Side-chain and backbone recognition of YscG by an antibody Fv

A site made of helices and the short loops between them poses two chemical problems at once. The helices present a mixture of nonpolar and polar side chains to be covered, while the loops expose backbone groups that need hydrogen-bond partners once water is displaced. Such a site on YscG, a type 3 secretion system chaperone of Yersinia enterocolitica, was the target of the antibody Fv examined here. All structures and binding outcomes were computed predictions, with no affinity measurements behind them.

Target sequence: MKYKLNVLLAEIALIGTGNHCHEEANCIAEWLHLKGEEEAVQLIQLSSLMNRGDYASALQQGNKSTYPDLEPWLALCEYRLGLGNALESRLNRLATSQDPRIQTFVNGMKEQLKT

Starting Fv: VH: EVQLVQSGAEVKKPGSSVKVSCKASGGIFRDYAISWVRQAPGQGLEWMGVILPGHDITDYAQKFQGRVTITADESTSTAYMELSSLRSEDTAVYYCARRPLNTEDLYFDYWGQGTLVTVSS VL: NFMLTQPHSVSESPGKTVTISCTRSSGSISSKLLQWYQQRPGSAPTTVIYRGNKRFSGVPDRFSGSIDSSSNSASLTISGLKTEDEADYYCQSLDGGTRVWVFGGGTKLTVL

Predicted complex (target, then binder):
């Protein structure tokens, strides 16, 4: 890990978004932005919106990004919003990923959709 | 008072397009998804697609993908559905229906009055 | 893909009870994703039941919904039938796997 401090701060911000500390998490995201950590910024912002129930804004913002590791978060937004065709399209695209974490997510989500 | 008021009936020729409007009042427009559902004469209800206004997010039924475009104008609280390459089978009453966002409830709470679109030679 | 199958028509006398079924062809039926709509002749649909058994605002308590997992079906039950209940009734669900919002074929209720 080249920037252990940045990773730790991103993890703390994510924990904060799950515990109603959205302003504090945003402060960390602003600092990470100044450091050029744009993927972490996007993840913190998505997590904050999703934990406040604003899946539509999270999906809108995330669809403008090119970060592959955010794709599972966007699929969750589509699931929560009832966007079944968009979700299926995303899962089919993600099914070709070589990342085992993405593959596990896709398989789990497809099992959830069968019930 | 919640109302969804749709544009008037239309008669169209095969191969043309139709654009139906749905003006919403009551509540905050971007807090709701607007879906379009059609009903051919003597037939059941068929879901066409949805827009999340203010977020510019759409989702279309596979049957209509490529022929339907759903848009919204936040400034007028109006959703639009445009169906292209019309055929006689597209003759139907077209309804808009809204659904609250940011809830786990995935049901339509209010419906527009319907717009008859007739496609004839 | 799944289908929601309803009887084409049912009829019953005023004051009696009728049950309209809605059977899911594949995958498990879920109360969280199951709704019922009423459509009187010449009118737009209105919401009756959501999440399998919850009445929408203003719907009389003589309307009730249930799920039977063993038959993979939902039921709309209308007791104390009134002539104003004469309508088409549609069940509806969302299927993320088949990528559409699915309506049942509709049931025409006649009150004789």
């Amino acid at each position: 890990m080249k920037y252990k401090l940045n990773v730790l701060l991103a993890e703390i911000a994510l924990i904060g978004t799950g515990n109603h500390c959205h302003e504090e998490a945003n402060c960390i995201a602003e600092w990470l932005h100044l450091k050029g950590e744009e993927e972490a910024v996007q993840l913190i912002q998505l997590s904050s919106l999703m934990n406040r129930g604003d899946y539509a804004s999270a999906l809108q913002q995330g669809n403008k990004s090119t970060y592959p590791d955010l794709e599972p978060w966007l699929a969750l937004c589509e699931y929560r919003l009832g966007l079944g065709n968009a979700l299926e399209s995303r899962l089919n695209r993600l099914a070709t990923s070589q990342d085992p974490r993405i593959q596990t997510f896709v398989n789990g989500m497809k099992e959830q959709l069968k019930t | 008072e919640v109302q969804l008021v749709q544009s008037g009936a239309e008669v169209k020729k095969p191969g043309s397009s139709v654009k139906v409007s749905c003006k919403a009042s009551g509540g905050i427009f971007r807090d709701y998804a607007i879906s379009w559902v059609r009903q051919a004469p003597g037939q059941g209800l068929e879901w066409m697609g949805v827009i999340l206004p203010g977020h510019d997010i759409t989702d279309y039924a596979q049957k209509f993908q490529g022929r339907v475009t759903i848009t919204a104008d936040e400034s007028t609280s109006t959703a639009y559905m445009e169906l292209s390459s019309l055929r006689s089978e597209d003759t139907a009453v077209y309804y808009c229906a809204r659904r609250p966002l940011n809830t786990e409830d995935l049901y339509f709470d209010y419906w527009g009055q319907g717009t008859l679109v007739t496609v004839s030679s | 893909n799944f289908m929601l199958t309803q009887p084409h028509s049912v009829s019953e006398s005023p004051g009696k009870t009728v049950t309209i079924s809605c059977t899911r062809s594949s995958g498990s039926i879920s109360s969280k994703l199951l709704q019922w709509y009423q459509q009187r002749p010449g009118s737009a649909p209105t919401t009756v039941i959501y999440r399998g058994n919850k009445r929408f605002s203003g719907v009389p308590d003589r309307f009730s919904g249930s799920i039977d997992s063993s038959s993979n079906s939902a039921s709309l039950t209308i007791s104390g039938l009134k002539t104003e209940d004469e309508a088409d009734y549609y069940c509806q669900s969302l299927d993320g796997g088949t990528r559409v919002w699915v309506f049942g074929g509709g049931t025409k209720l006649t009150v004789l």

Numbering is sequential along each chain. Binder residues are marked heavy or light, and all others belong to the target. Each step modified the best design so far, called the reference, and was compared with it.

Step 1 combined heavy R30E and D59M. Heavy R30 had only grazed S57, whereas heavy D59, in CDR-H2, had rested against L83 and N85 and hydrogen-bonded to the backbone of G84, N85 and A86. Against the reference, predicted binding was far weaker. No reliable pose emerged. Methionine cannot reproduce a carboxylate's hydrogen bonds, a plausible cause, although the charge reversal at heavy 30 may have contributed.

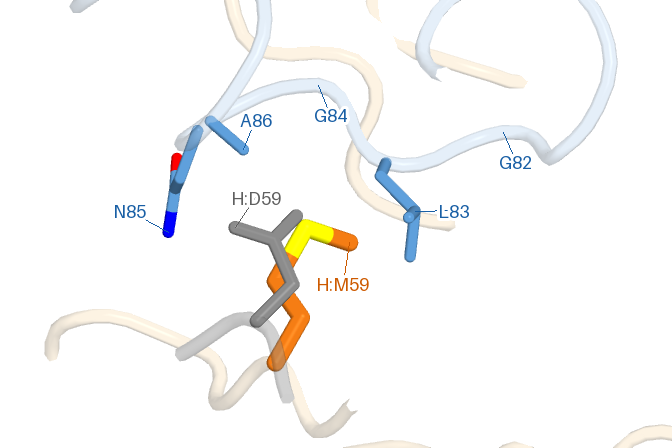
Heavy D59M with target G82, L83, G84, N85 and A86, with the old side chain gray, the new one orange and target residues blue. These views use one predicted model apiece and draw its polar contacts as dashes; the text goes by what most predictions agree on, which may be fewer bonds.

Step 2 made heavy H55Y in CDR-H2, where histidine had covered A56, S57 and Q60 and hydrogen-bonded to S57. The variant probably bound slightly more strongly, according to the prediction, and became the reference. Tyrosine kept that packing and a backbone hydrogen bond with Q60 but lost the bond to S57, while heavy L106 and light W101 lost contacts with G82. The larger ring may have covered the helix better.

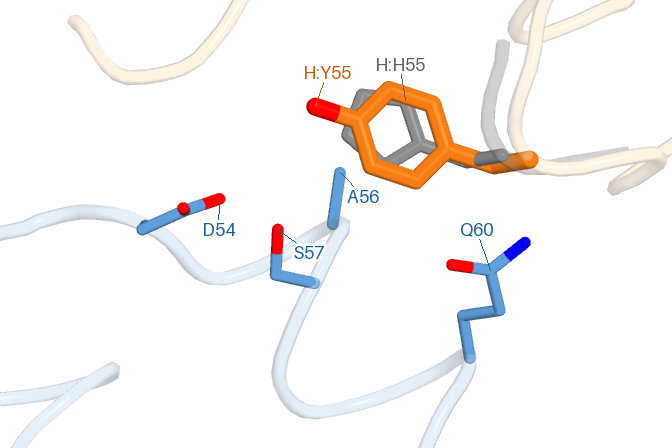
Heavy H55Y with target D54, A56, S57 and Q60.

Step 3 made light T98G at a CDR-L3 position with no persistent target contact. With this substitution, affinity was expected to stay about the same, and the reference stood. Glycine formed a main-chain hydrogen bond with G84, and heavy D59 gained a bond to N85, but these additions brought no evident advantage.

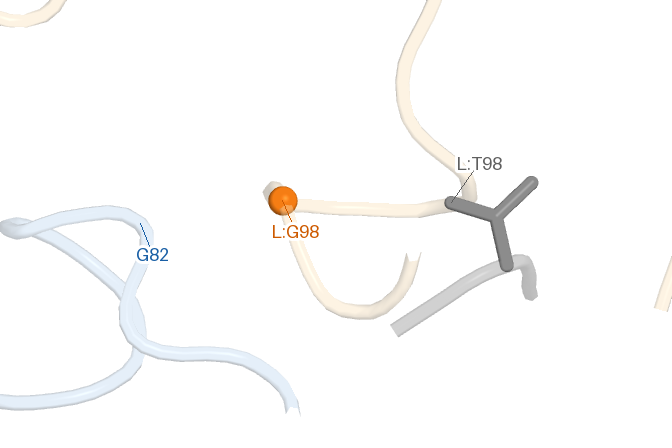
Light T98G with target G82, the old binder overlaid on the new pose.

Step 4 combined heavy I57L with light G96D and T98G. Heavy I57 had contacted L59 and Q60, light G96 had brushed L113, and light T98 had no stable partner. Scoring placed the variant's predicted binding level with the reference, which was kept. Leucine lay against A56 and L59, aspartate met L113, and glycine again bonded to G84. Heavy N102 left G53, so gains and losses may have cancelled.

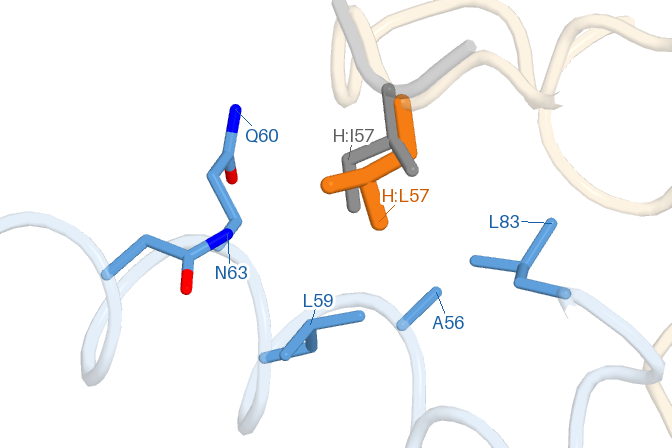
Heavy I57L with target A56, L59, Q60, N63 and L83.

Step 5 paired heavy E104P with light R99K. The glutamate had skimmed R80, while the arginine had contacted G84 and L113 and formed a salt bridge with E88. In the model, the variant seemed to bind about as strongly as the reference, and it was not retained. Proline made no lasting contact, and lysine only grazed G84 and E88. That salt bridge was apparently dispensable here, at least with the positive charge preserved.

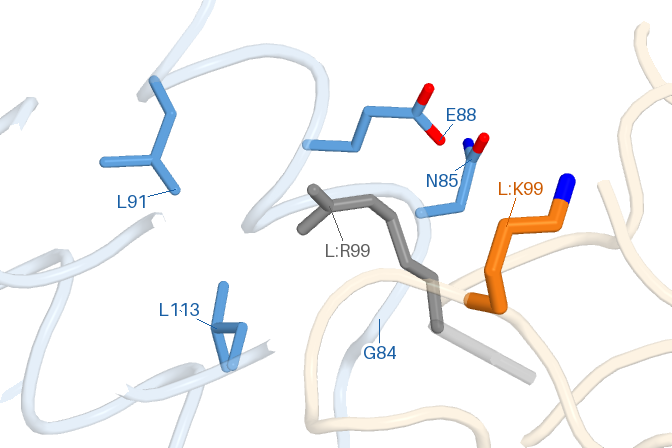
Light R99K with target G84, N85, E88, L91 and L113.

Step 6 introduced heavy T103S and L106F in CDR-H3, together with light G96D. Heavy T103 had lacked a steady contact, heavy L106 had lightly touched R80 and L81, and light G96 had brushed L113. Relative to the reference, predicted binding was stronger, and all three were carried forward. Serine settled against target Y55 and R80, light D96 made a backbone hydrogen bond with Y79, and phenylalanine remained peripheral. Light R99 and W101 also bonded to the backbone of Y79 and G82, respectively. A better fit along this stretch may explain the gain, which could not be assigned to one substitution.

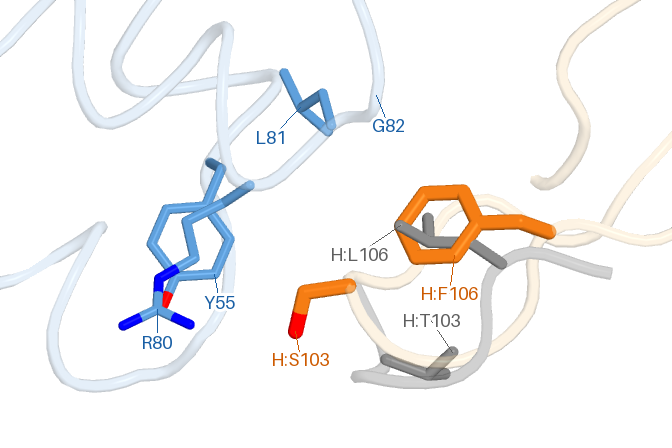
Heavy L106F and T103S with target Y55, R80, L81 and G82.

Step 7 applied heavy I57L and light T98G to this new reference, in which the isoleucine contacted L59 and Q60 and the threonine grazed G84. The variant was predicted to bind slightly more strongly and became the reference. Leucine exchanged Q60 for A56, glycine bonded to the G84 main chain, and light D96 now engaged Y79 through its side chain. Removing the threonine side chain plausibly let the backbones approach. Since the same substitutions had brought no gain in step 4, their small benefit may have depended on the altered CDR-H3.

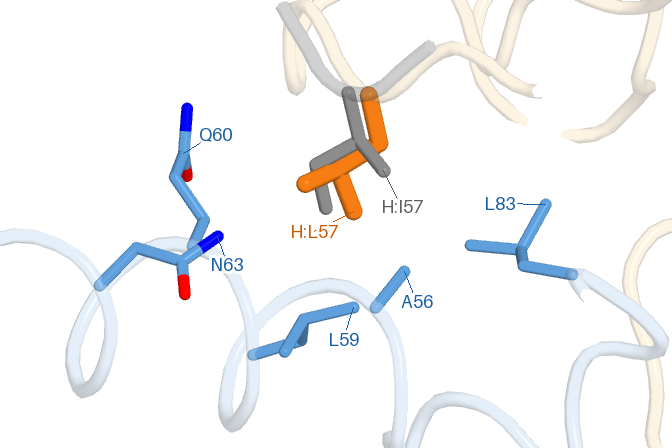
Heavy I57L with target A56, L59, Q60, N63 and L83.

Step 8 combined heavy I28T and L52V with light G98F. Heavy I28 had no regular contact, heavy L52 had rested on L81, and light G98 had bonded to G84. With these substitutions, affinity was expected to fall sharply, and they were discarded. Threonine remained unengaged, the shorter valine lost L81, and phenylalanine lay on Y79 and G82 without the G84 bond. Heavy D59 also lost its bond to G84. New aromatic packing apparently could not offset these losses.

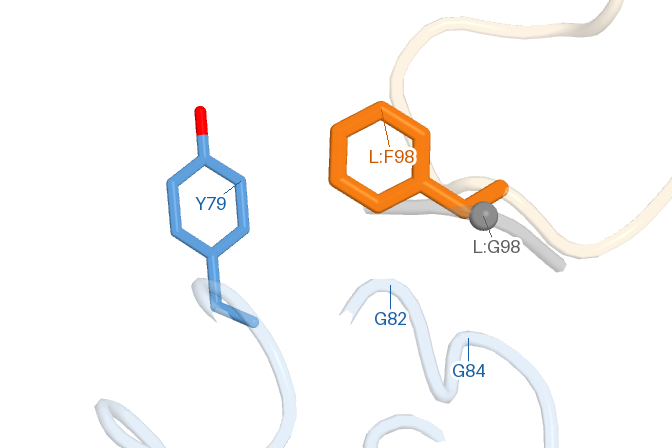
Light G98F with target Y79, G82 and G84.

Step 9 restored three starting residues through heavy Y55H, heavy S103T and light G98T. The tyrosine had covered A56, S57 and Q60, the serine had met target Y55 and R80, and the glycine had bonded to G84. Scoring put predicted binding below that of the reference, which stood. Both heavy-chain replacements preserved their packing, but light T98 lost the main-chain bond, making it a plausible, though unisolated, cause.

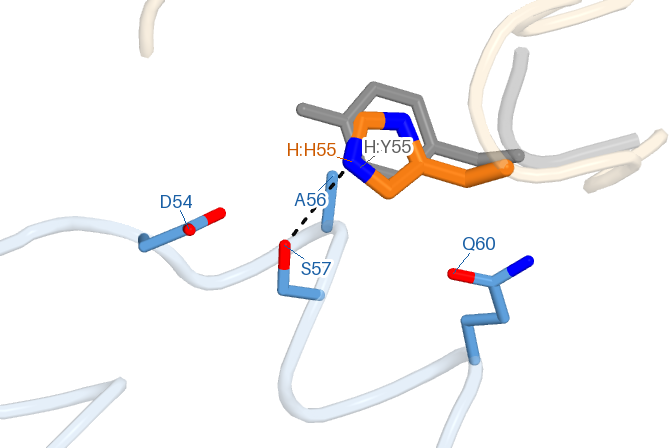
Heavy Y55H with target D54, A56, S57 and Q60.

Step 10 made light R99N alone. The arginine had lain along G84, N85 and E88, with a backbone hydrogen bond to N85. The modelled variant seemed to bind far less strongly than the reference and was dropped. Asparagine kept the N85 bond and added bonds to E88 and the G84 backbone, so the contacts explained the decline poorly. The long, positively charged side chain may have suited the neighbourhood of acidic E88 better than a short, neutral amide.

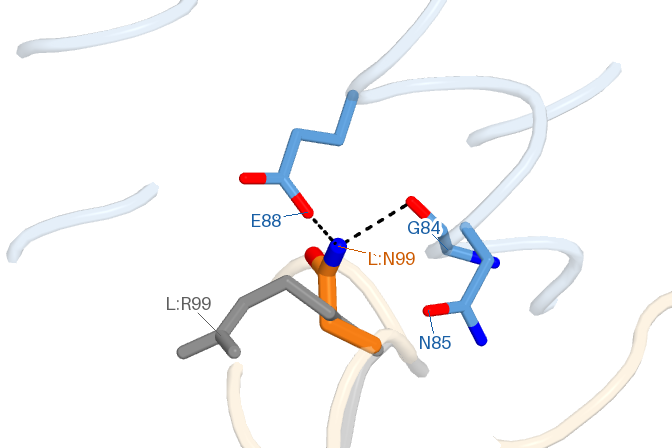
Light R99N with target G84, N85 and E88.

Step 11 paired heavy F106I with light G97Q. The phenylalanine had skimmed R80, L81 and G82, and the glycine had shared a main-chain hydrogen bond with G84. Compared with the reference, computed binding was far weaker, and neither was kept. Isoleucine had no stable contact, glutamine merely brushed L113, and heavy S103 lost its packing. Either substitution could have displaced its loop.

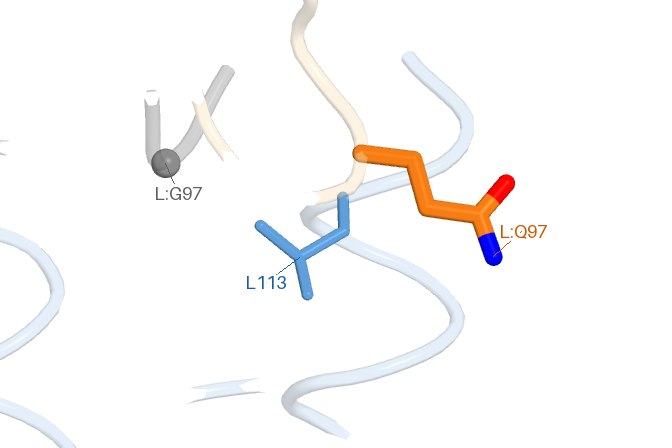
Light G97Q with target L113, the old binder overlaid on the new pose.

Step 12 joined heavy Y55I to light R99L, replacing the ring over A56, S57 and Q60 and the arginine beside G84, N85 and E88. By prediction, the variant probably bound far less strongly, and the reference stood. It could not be placed with confidence. Losing the arginine was a likely contributor given step 10, and the branched isoleucine may have added to the cost.

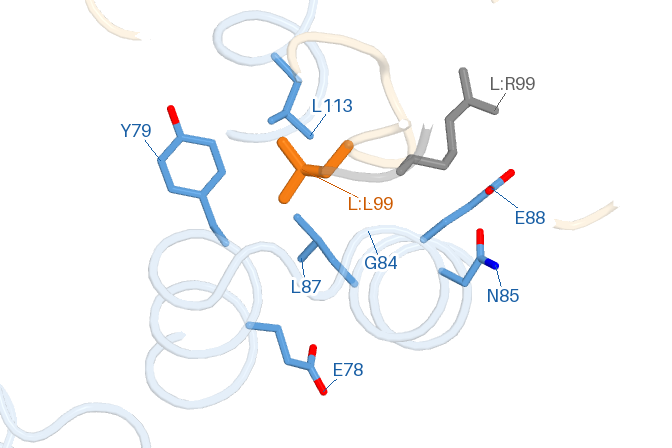
Light R99L with target E78, Y79, G84, N85, L87, E88 and L113.

Step 13 made light D96M and G98H. The aspartate had hydrogen-bonded to Y79 and Q112, and the glycine to G84. With this pair, affinity was expected to decrease greatly, and it was set aside. The pose shifted, methionine retained only packing on Y79, and histidine found no steady partner. As in steps 8 and 9, a side chain at light 98 appeared incompatible with that position's backbone bond.

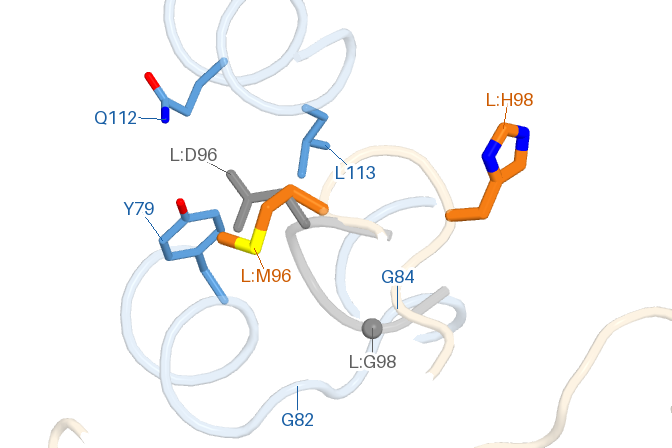
Light D96M and G98H with target Y79, G82, G84, Q112 and L113.

Step 14 combined heavy V50I and G54R. The valine had grazed L83, and the glycine had made a backbone hydrogen bond with Q60. Scoring ranked predicted binding below the reference, which was retained. Isoleucine still only grazed L83, while arginine scarcely reached Q60. Both heavy 54 and heavy 55 lost their bonds to Q60, and heavy L52 left L81, suggesting that replacing the glycine had distorted CDR-H2.

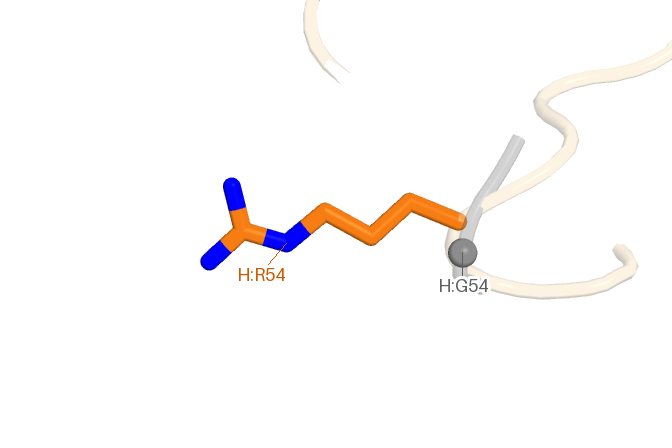
Heavy G54R, with no target residue near enough to be drawn.

Step 15 made light D96F, replacing the aspartate that lay against Y79 and bonded to it and Q112. It seemed from the prediction that the variant bound less strongly than the reference, and it was not adopted. The ring contacted Y79, G82, G84 and L113, but the pose moved, costing CDR-H2 contacts with A56, Q60 and N85. Accommodating bulk here probably disturbed the fit elsewhere.

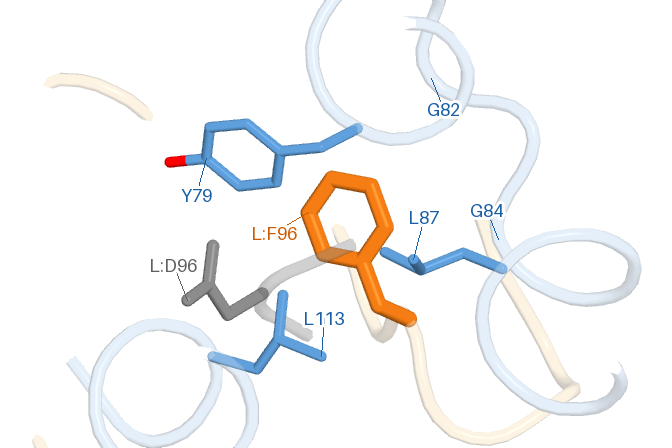
Light D96F with target Y79, G82, G84, L87 and L113, the old binder overlaid on the new pose.

Step 16 combined heavy Y55H and S103T with light D96G. The tyrosine had covered A56, S57 and Q60, the serine had touched target Y55 and R80, and the aspartate had bonded to Y79 and Q112. Against the reference, predicted binding was roughly equivalent, so nothing was carried forward. Glycine made only marginal contacts, but histidine bonded to S57, threonine bonded to R80, and light R99 formed a salt bridge with E88, perhaps compensating. The contrast with step 9 suggested that light G98 mattered more than light D96.

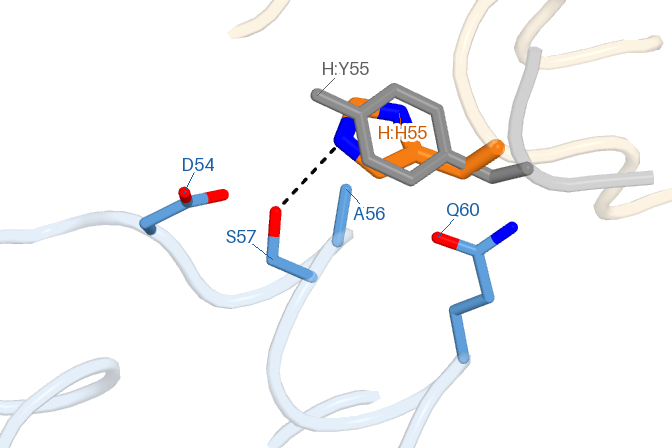
Heavy Y55H with target D54, A56, S57 and Q60.

Step 17 brought together heavy Y55Q, heavy L101Y and light R99N. The tyrosine had lain over A56, S57 and Q60, the leucine had brushed A56 and L81, and the arginine had contacted G84, N85 and E88. The variant was predicted to bind far less strongly and was discarded. No dependable pose was obtained. Light R99N had been very costly alone, so little could be inferred about the other two.

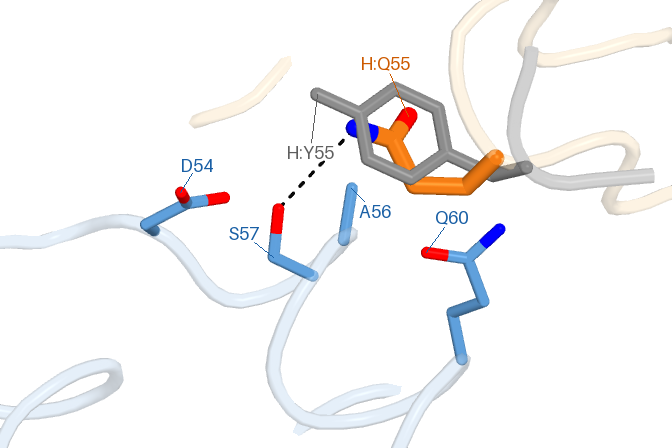
Heavy Y55Q with target D54, A56, S57 and Q60.

Step 18 made heavy V50M, Y55S and L57Y. The valine had grazed L83, the tyrosine had covered A56, S57 and Q60, and the leucine had met A56 and L59. With these substitutions, affinity was expected to drop steeply, and the reference stood. Methionine reached L83 and the new tyrosine contacted L59 and bonded to N63, but serine retained only packing on Q60, and heavy L52 moved from L81 to L83. Rearranged packing around A56 was a possible cause.

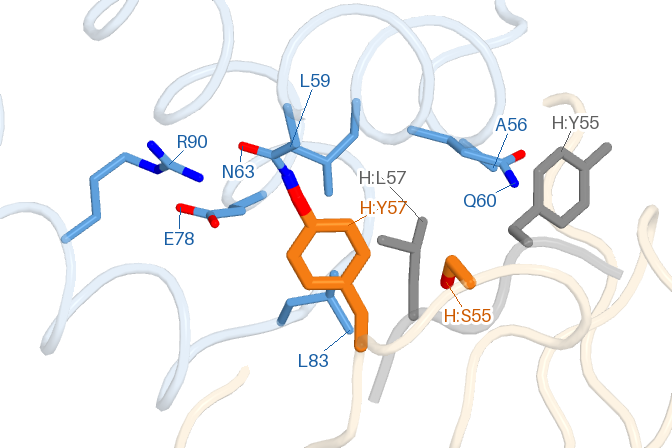
Heavy L57Y and Y55S with target A56, L59, Q60, N63, E78, L83 and R90.

The best design overall was that of step 7, carrying heavy H55Y, I57L, T103S and L106F and light G96D and T98G. Its predicted binding was far better than that of the starting Fv, and its interface was modelled with moderate confidence.

Final Fv: VH: EVQLVQSGAEVKKPGSSVKVSCKASGGIFRDYAISWVRQAPGQGLEWMGVILPGYDLTDYAQKFQGRVTITADESTSTAYMELSSLRSEDTAVYYCARRPLNSEDFYFDYWGQGTLVTVSS VL: NFMLTQPHSVSESPGKTVTISCTRSSGSISSKLLQWYQQRPGSAPTTVIYRGNKRFSGVPDRFSGSIDSSSNSASLTISGLKTEDEADYYCQSLDDGGRVWVFGGGTKLTVL

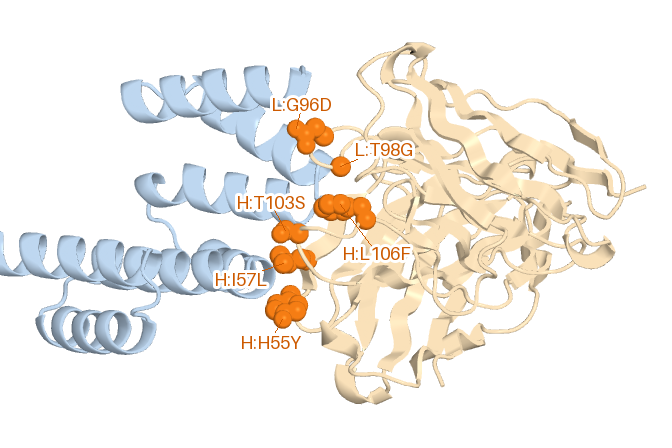
The final complex, with the target pale blue, the binder pale orange and side chains that differ from the start as orange spheres.

The predictions favored a binder that satisfied the target backbone around G84. Heavy D59 supplied a carboxylate to G84, N85 and A86, heavy R99 bonded to the L81 backbone, and glycines at light 97 and 98 allowed close main-chain pairing. Light 99 favored a long, positive side chain near E88, with lysine tolerated in an earlier background. The surface from A56 to Q60 suited a ring at heavy 55, tyrosine slightly ahead of histidine, flanked by glycine at heavy 54 and leucine or isoleucine at heavy 57. Heavy L52 covered L81, and a small hydroxyl residue at heavy 103, in the company of heavy F106, met target Y55 and R80. Aspartate at light 96 suited Y79 and Q112 without appearing essential.

The predictions most directly disfavored asparagine at light 99 and phenylalanine at light 96, each tested alone. Evidence from combined substitutions also argued against replacing heavy D59, shortening heavy L52, removing the ring at heavy 55, or adding side chains at heavy 54, light 97 or light 98. Extra local contacts were generally not favored when they came at the expense of the backbone hydrogen bonds or the positive charge beside E88.